# Mutating a nanobody against a cupin protein

The binder covers a patch of short strands and loops where valine, proline and glycine lie among charged, mostly acidic side chains. This surface belongs to a quercetin dioxygenase-like cupin family protein from Actinomycetes, and the binder is a nanobody. All structures and binding effects here are computed and would need experiments to confirm them.

Target sequence: MTSRSATGTGPAGRTAREADEARVLCDTRALAESPPLPGGVLWKLAESGRQLDANVVRLAPGDRITAHTETQLDVMLLVVSGDGVLGAGPADEPRPLTEGALAWLPHGAPRSITAGETGLTYVTVHPRRPGMRIGTRPGT

Starting nanobody: DVQLQASGGGSVQAGGSLRLSCVASQNILSFIFMGWYRQVPGSQRERVALIVSKVPEYAGSVEGRFTISRDNAKNSIYLQMNNLKPEDSAVYYCRANGRNDYWGQGTQVTVSS

Residues are numbered sequentially along each chain, not by an antibody scheme. Every mutation is in the nanobody, and each candidate is built on, and compared with, the best design so far.

## F33W

Problem: What does the larger ring of F33W do in CDR1?

Solution: The modelled interaction gets much weaker. Phe33 rests against the target's Val85 and Pro94, and tryptophan touches the same pair. The contacts do not explain the loss, though the extra bulk may fit poorly. Phe33 stays.

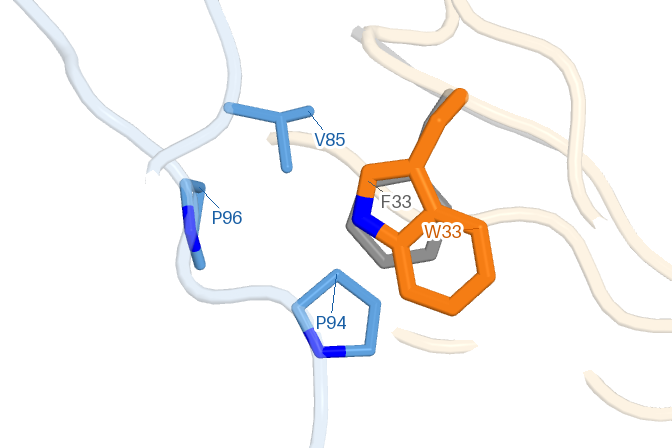
F33W beside the target's Val85, Pro94 and Pro96, with old side chains gray, new ones orange and target residues blue. Only one of the repeated predictions is pictured each time, with dashes for its possible hydrogen bonds; the text goes by what most predictions agree on, which may be fewer bonds.

## F33I, V55Y, E57Y and N97I

Problem: How do F33I in CDR1, V55Y and E57Y in CDR2, and N97I in CDR3 fare together?

Solution: The candidate ranks far lower and is dropped, with no reliable placement on the target. It replaces the Phe33 ring and enlarges Val55, which lay against the target's Gly62 and Thr114. Glu57 and Asn97 only grazed the surface. No single mutation can be blamed.

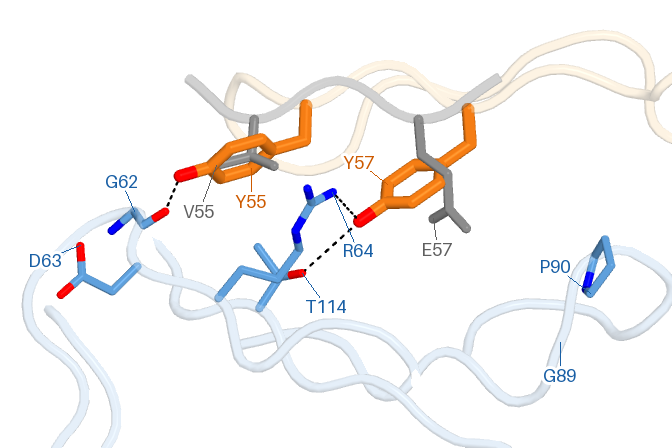
V55Y and E57Y near the target's Gly62, Arg64, Pro90 and Thr114.

## V52K

Problem: Can CDR2 take a positive charge through V52K?

Solution: Lysine is predicted to be very harmful, leaving the binding geometry uncertain. Val52 nestles against the target's Val85 and Thr114, where a long, charged side chain probably lacks room and water. Valine is kept.

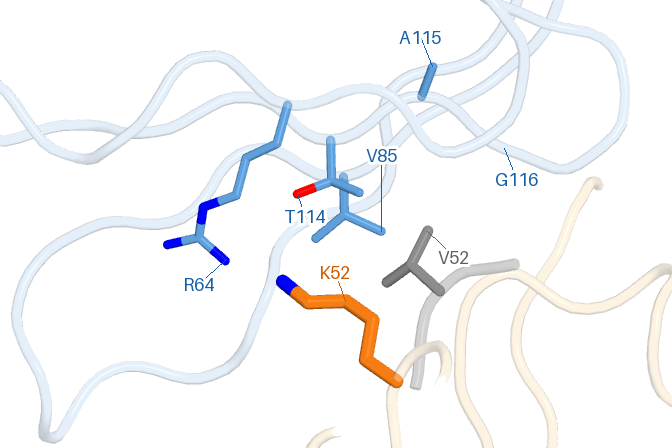
V52K near the target's Val85 and Thr114.

## I32L

Problem: Does moving a side-chain branch with I32L matter in CDR1?

Solution: The swap is predicted to be harmless but no help. Leucine keeps isoleucine's contacts with the target's Asp83 and Gly84 and adds Val85 and Pro96, while the nanobody's framework Arg47 reaches the target's Asp92. More contact need not mean a better design, and Ile32 remains.

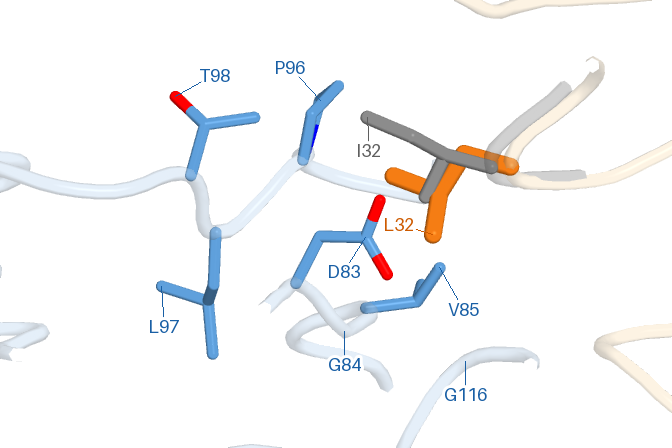
I32L beside the target's Asp83, Gly84, Val85 and Pro96.

## L29Q, I32A, E57K and N97L

Problem: What follows from combining L29Q and I32A in CDR1 with E57K and N97L?

Solution: This candidate is far inferior by the score, cannot be placed with confidence, and is discarded. Leu29, which leaned on the target's Glu117, turns polar, and Ile32 shrinks. Lys57 might also repel the target's nearby Arg64, but these effects cannot be separated.

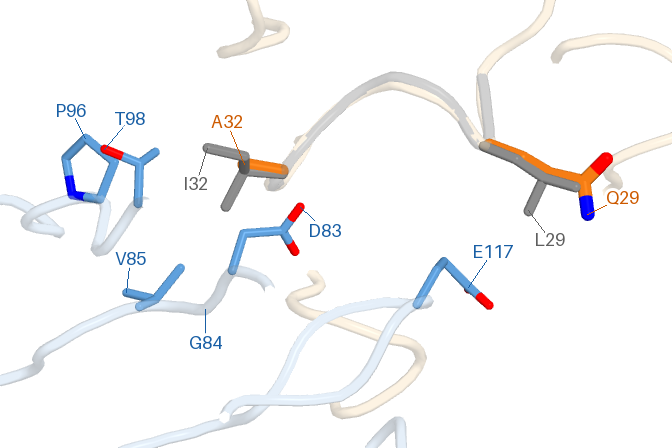
I32A and L29Q, laid onto the earlier design's pose, near the target's Asp83, Gly84 and Glu117.

## S53A

Problem: What happens when S53A removes a hydroxyl from CDR2?

Solution: The ranking hardly moves. Alanine still touches the target's Gly116 and Glu117 but loses serine's hydrogen bond to Glu117. That bond seems to add little, perhaps because water can replace it. Ser53 is retained.

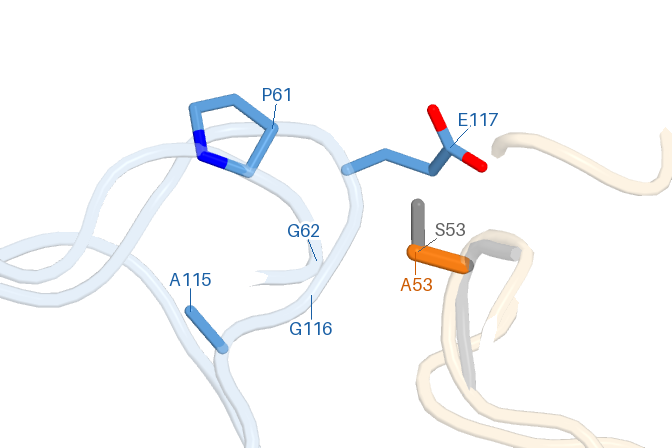
S53A beside the target's Gly116 and Glu117.

## R95S

Problem: How does R95S, which takes a charge out of CDR3, affect the design?

Solution: The candidate is expected to be a much weaker binder, and its position on the target becomes doubtful. Arg95 forms a salt bridge with the target's Glu93, which short, neutral serine cannot reproduce. This pairing likely anchors the nanobody, and arginine stays.

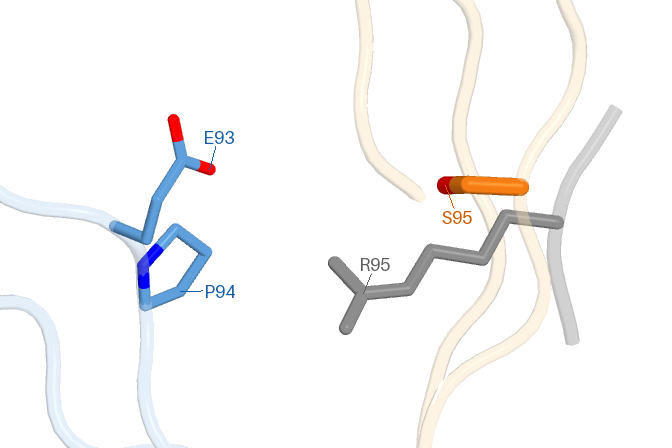
R95S near the target's Glu93 and Pro94.

## V55R

Problem: Does the long side chain of V55R suit CDR2?

Solution: The modelled interaction gets weaker. Valine sits against the target's Gly62 and Thr114. Arginine keeps the Thr114 contact and hydrogen-bonds to the Gly62 backbone, but it also meets the target's Arg64. Repulsion between like charges may outweigh the new bond, and Val55 is kept.

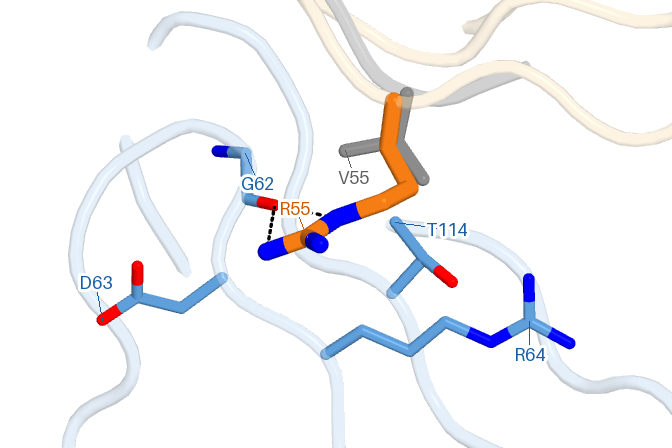
V55R with the target's Gly62, Arg64 and Thr114.

## N97Y

Problem: What does an aromatic ring do in CDR3 with N97Y?

Solution: The candidate ranks higher and becomes the best design so far. Asparagine only brushed the target's Pro96, whereas tyrosine settles against it. Aromatic rings pair well with proline, which plausibly explains the gain. The nanobody's Arg47 also picks up contact with the target's Asp92.

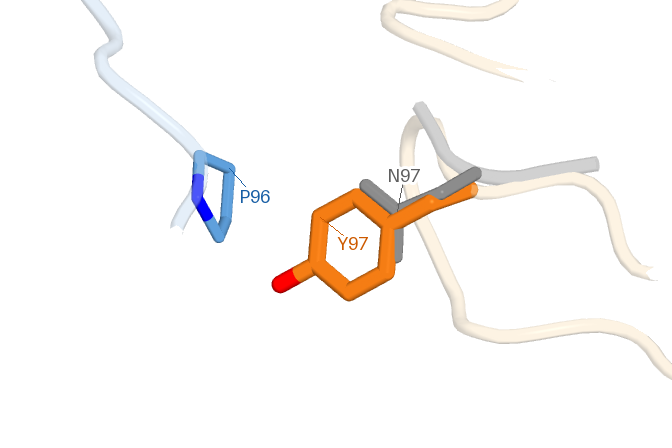
N97Y beside the target's Pro96.

## G98R

Problem: With Tyr97 in place, what comes of G98R next door?

Solution: Arginine is predicted to be helpful and is carried forward. Neither residue makes lasting contact with the target, so the contacts offer no explanation. Replacing glycine might stiffen CDR3, or the positive charge might suit the acidic surface from a distance.

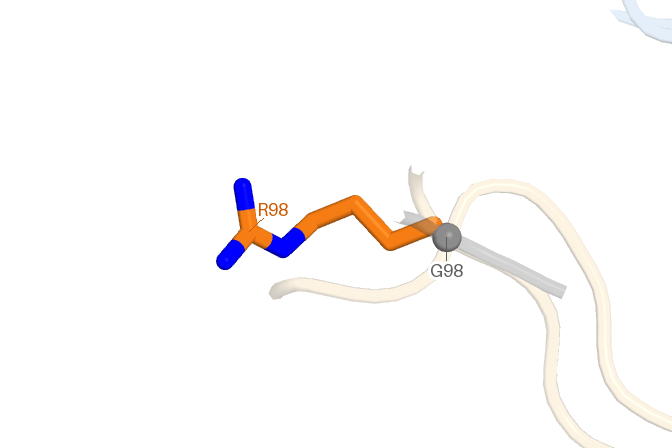
G98R, with no target residue close enough to be drawn.

## L50G

Problem: What is the effect of removing a CDR2 side chain with L50G?

Solution: This candidate is inferior by the score. Leu50 covers the target's Pro94, while glycine has no consistent contact. The nanobody's Arg47 now touches Pro94 but apparently cannot make up for the lost hydrophobic surface. Leucine stays.

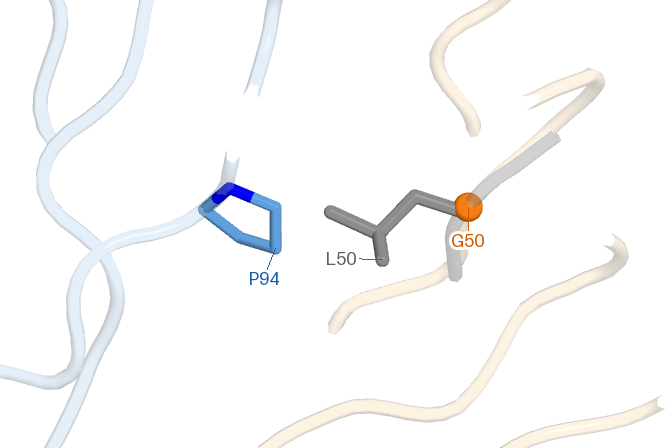
L50G beside the target's Pro94.

## S53A with Tyr97 and Arg98 in place

Problem: Does S53A behave differently now that CDR3 has changed?

Solution: Its predicted effect is again neutral. The contacts with the target's Gly116 and Glu117 survive, and the hydrogen bond once more appears dispensable. With nothing gained, serine remains.

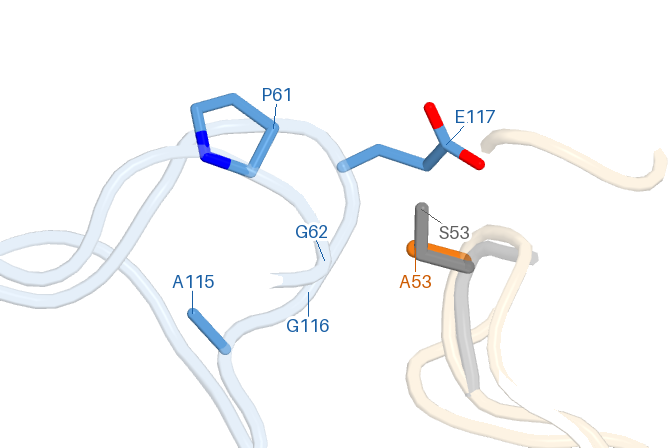
S53A next to the target's Gly116 and Glu117.

## S53T

Problem: And what if S53T keeps the hydroxyl and adds a methyl group?

Solution: Threonine ranks lower and is set aside. It hydrogen-bonds to the target's Ala115 backbone instead of Glu117, and trades contact with Gly116 for Gly62. Since alanine gives up the Glu117 bond without penalty, threonine's branched shape is the likelier cause.

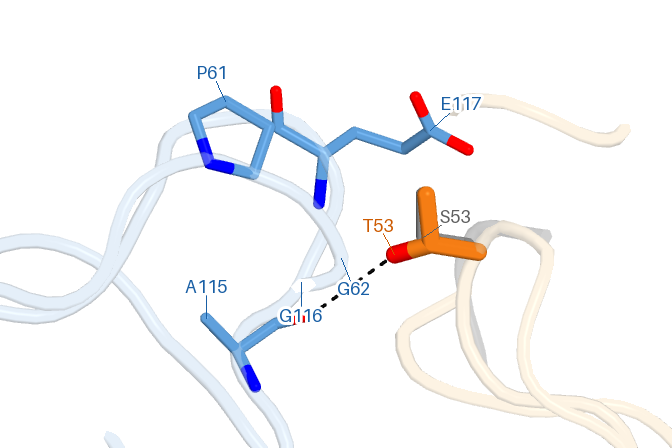
S53T among the target's Gly62, Ala115, Gly116 and Glu117.

## S53H, P56A, E57D and N100G

Problem: How do S53H, P56A and E57D in CDR2 combine with N100G in CDR3?

Solution: The candidate is expected to be a stronger binder, and all four mutations are adopted. His53 keeps a hydrogen bond to the target's Glu117 and exchanges the Gly116 contact for Pro61 and Gly62. Asp57 forms a salt bridge with the target's Arg64, which Glu57 only skimmed, and the nanobody's Arg47 gains a hydrogen bond to the Asp92 backbone.

Position 56 still just grazes Arg64, and position 100 has no lasting contact. The histidine and the salt bridge are plausible contributors, but neither is tested alone.

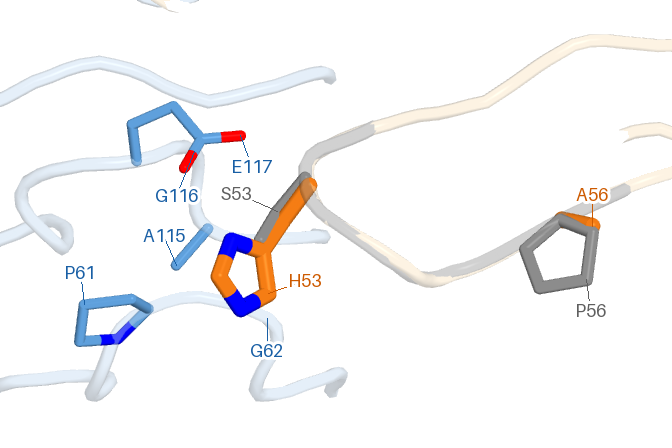
S53H and P56A, with the target's Pro61, Gly62 and Glu117.

## V52T, H53Y, D57N and Y97R

Problem: What results from V52T, H53Y and D57N in CDR2 together with Y97R?

Solution: The set is predicted to be very harmful, yields no dependable pose, and is rejected. It puts a hydroxyl where Val52 met the target's Val85, replaces His53, removes the charge that paired with the target's Arg64, and takes the ring off its Pro96. Any of these could contribute.

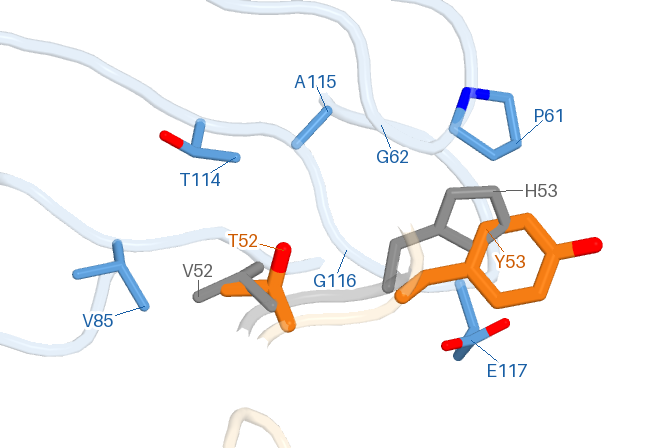
V52T and H53Y, laid onto the earlier design's pose, near the target's Pro61, Val85, Thr114 and Glu117.

## L29S, H53R, D57Y and R98P

Problem: How does the design respond to L29S, H53R, D57Y and R98P, spread across all three CDRs?

Solution: It ranks far lower, with no trustworthy binding geometry, and the mutations are not kept. Leu29 and His53 both touched the target's Glu117, tyrosine cannot form Asp57's salt bridge, and proline may distort CDR3. Their separate costs are unknown.

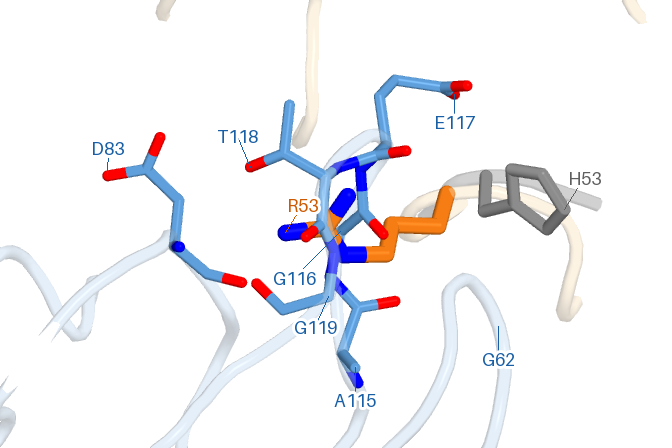
H53R, laid onto the earlier design's pose, near the target's Gly62, Gly116 and Glu117.

## What the target wants from a binder

The best design overall carries S53H, P56A, E57D, N97Y, G98R and N100G. It ranks far higher than the start, and its interface is predicted with confidence.

Final nanobody: DVQLQASGGGSVQAGGSLRLSCVASQNILSFIFMGWYRQVPGSQRERVALIVHKVADYAGSVEGRFTISRDNAKNSIYLQMNNLKPEDSAVYYCRAYRRGDYWGQGTQVTVSS

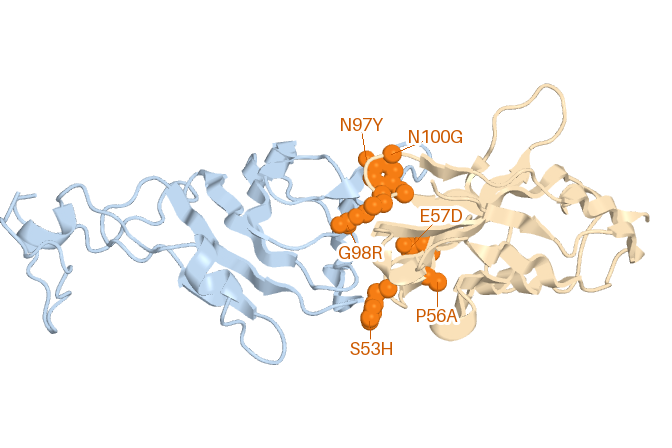
The final complex, with the target pale blue, the nanobody pale orange and side chains that differ from the start as orange spheres.

The predictions favor well-fitted nonpolar contacts over the target's Val85, Pro94, Pro96 and Thr114, supplied by the nanobody's Phe33, Leu50, Val52, Val55 and Tyr97. Position 32 accepts isoleucine or leucine.

Around these, they favor complementary charges, with the clearest evidence for the nanobody's Arg95 against the target's Glu93. The final model also pairs the nanobody's Arg47, Asp57 and Arg70 with the target's Asp92, Arg64 and Glu117, respectively. Leu29 and His53 flank that glutamate, though neither's value is isolated, and Arg98 is favored without steady contact.

The predictions argue against tryptophan at nanobody position 33, long positive side chains at 52 or 55, threonine at 53, and cutting back Leu50 or Arg95.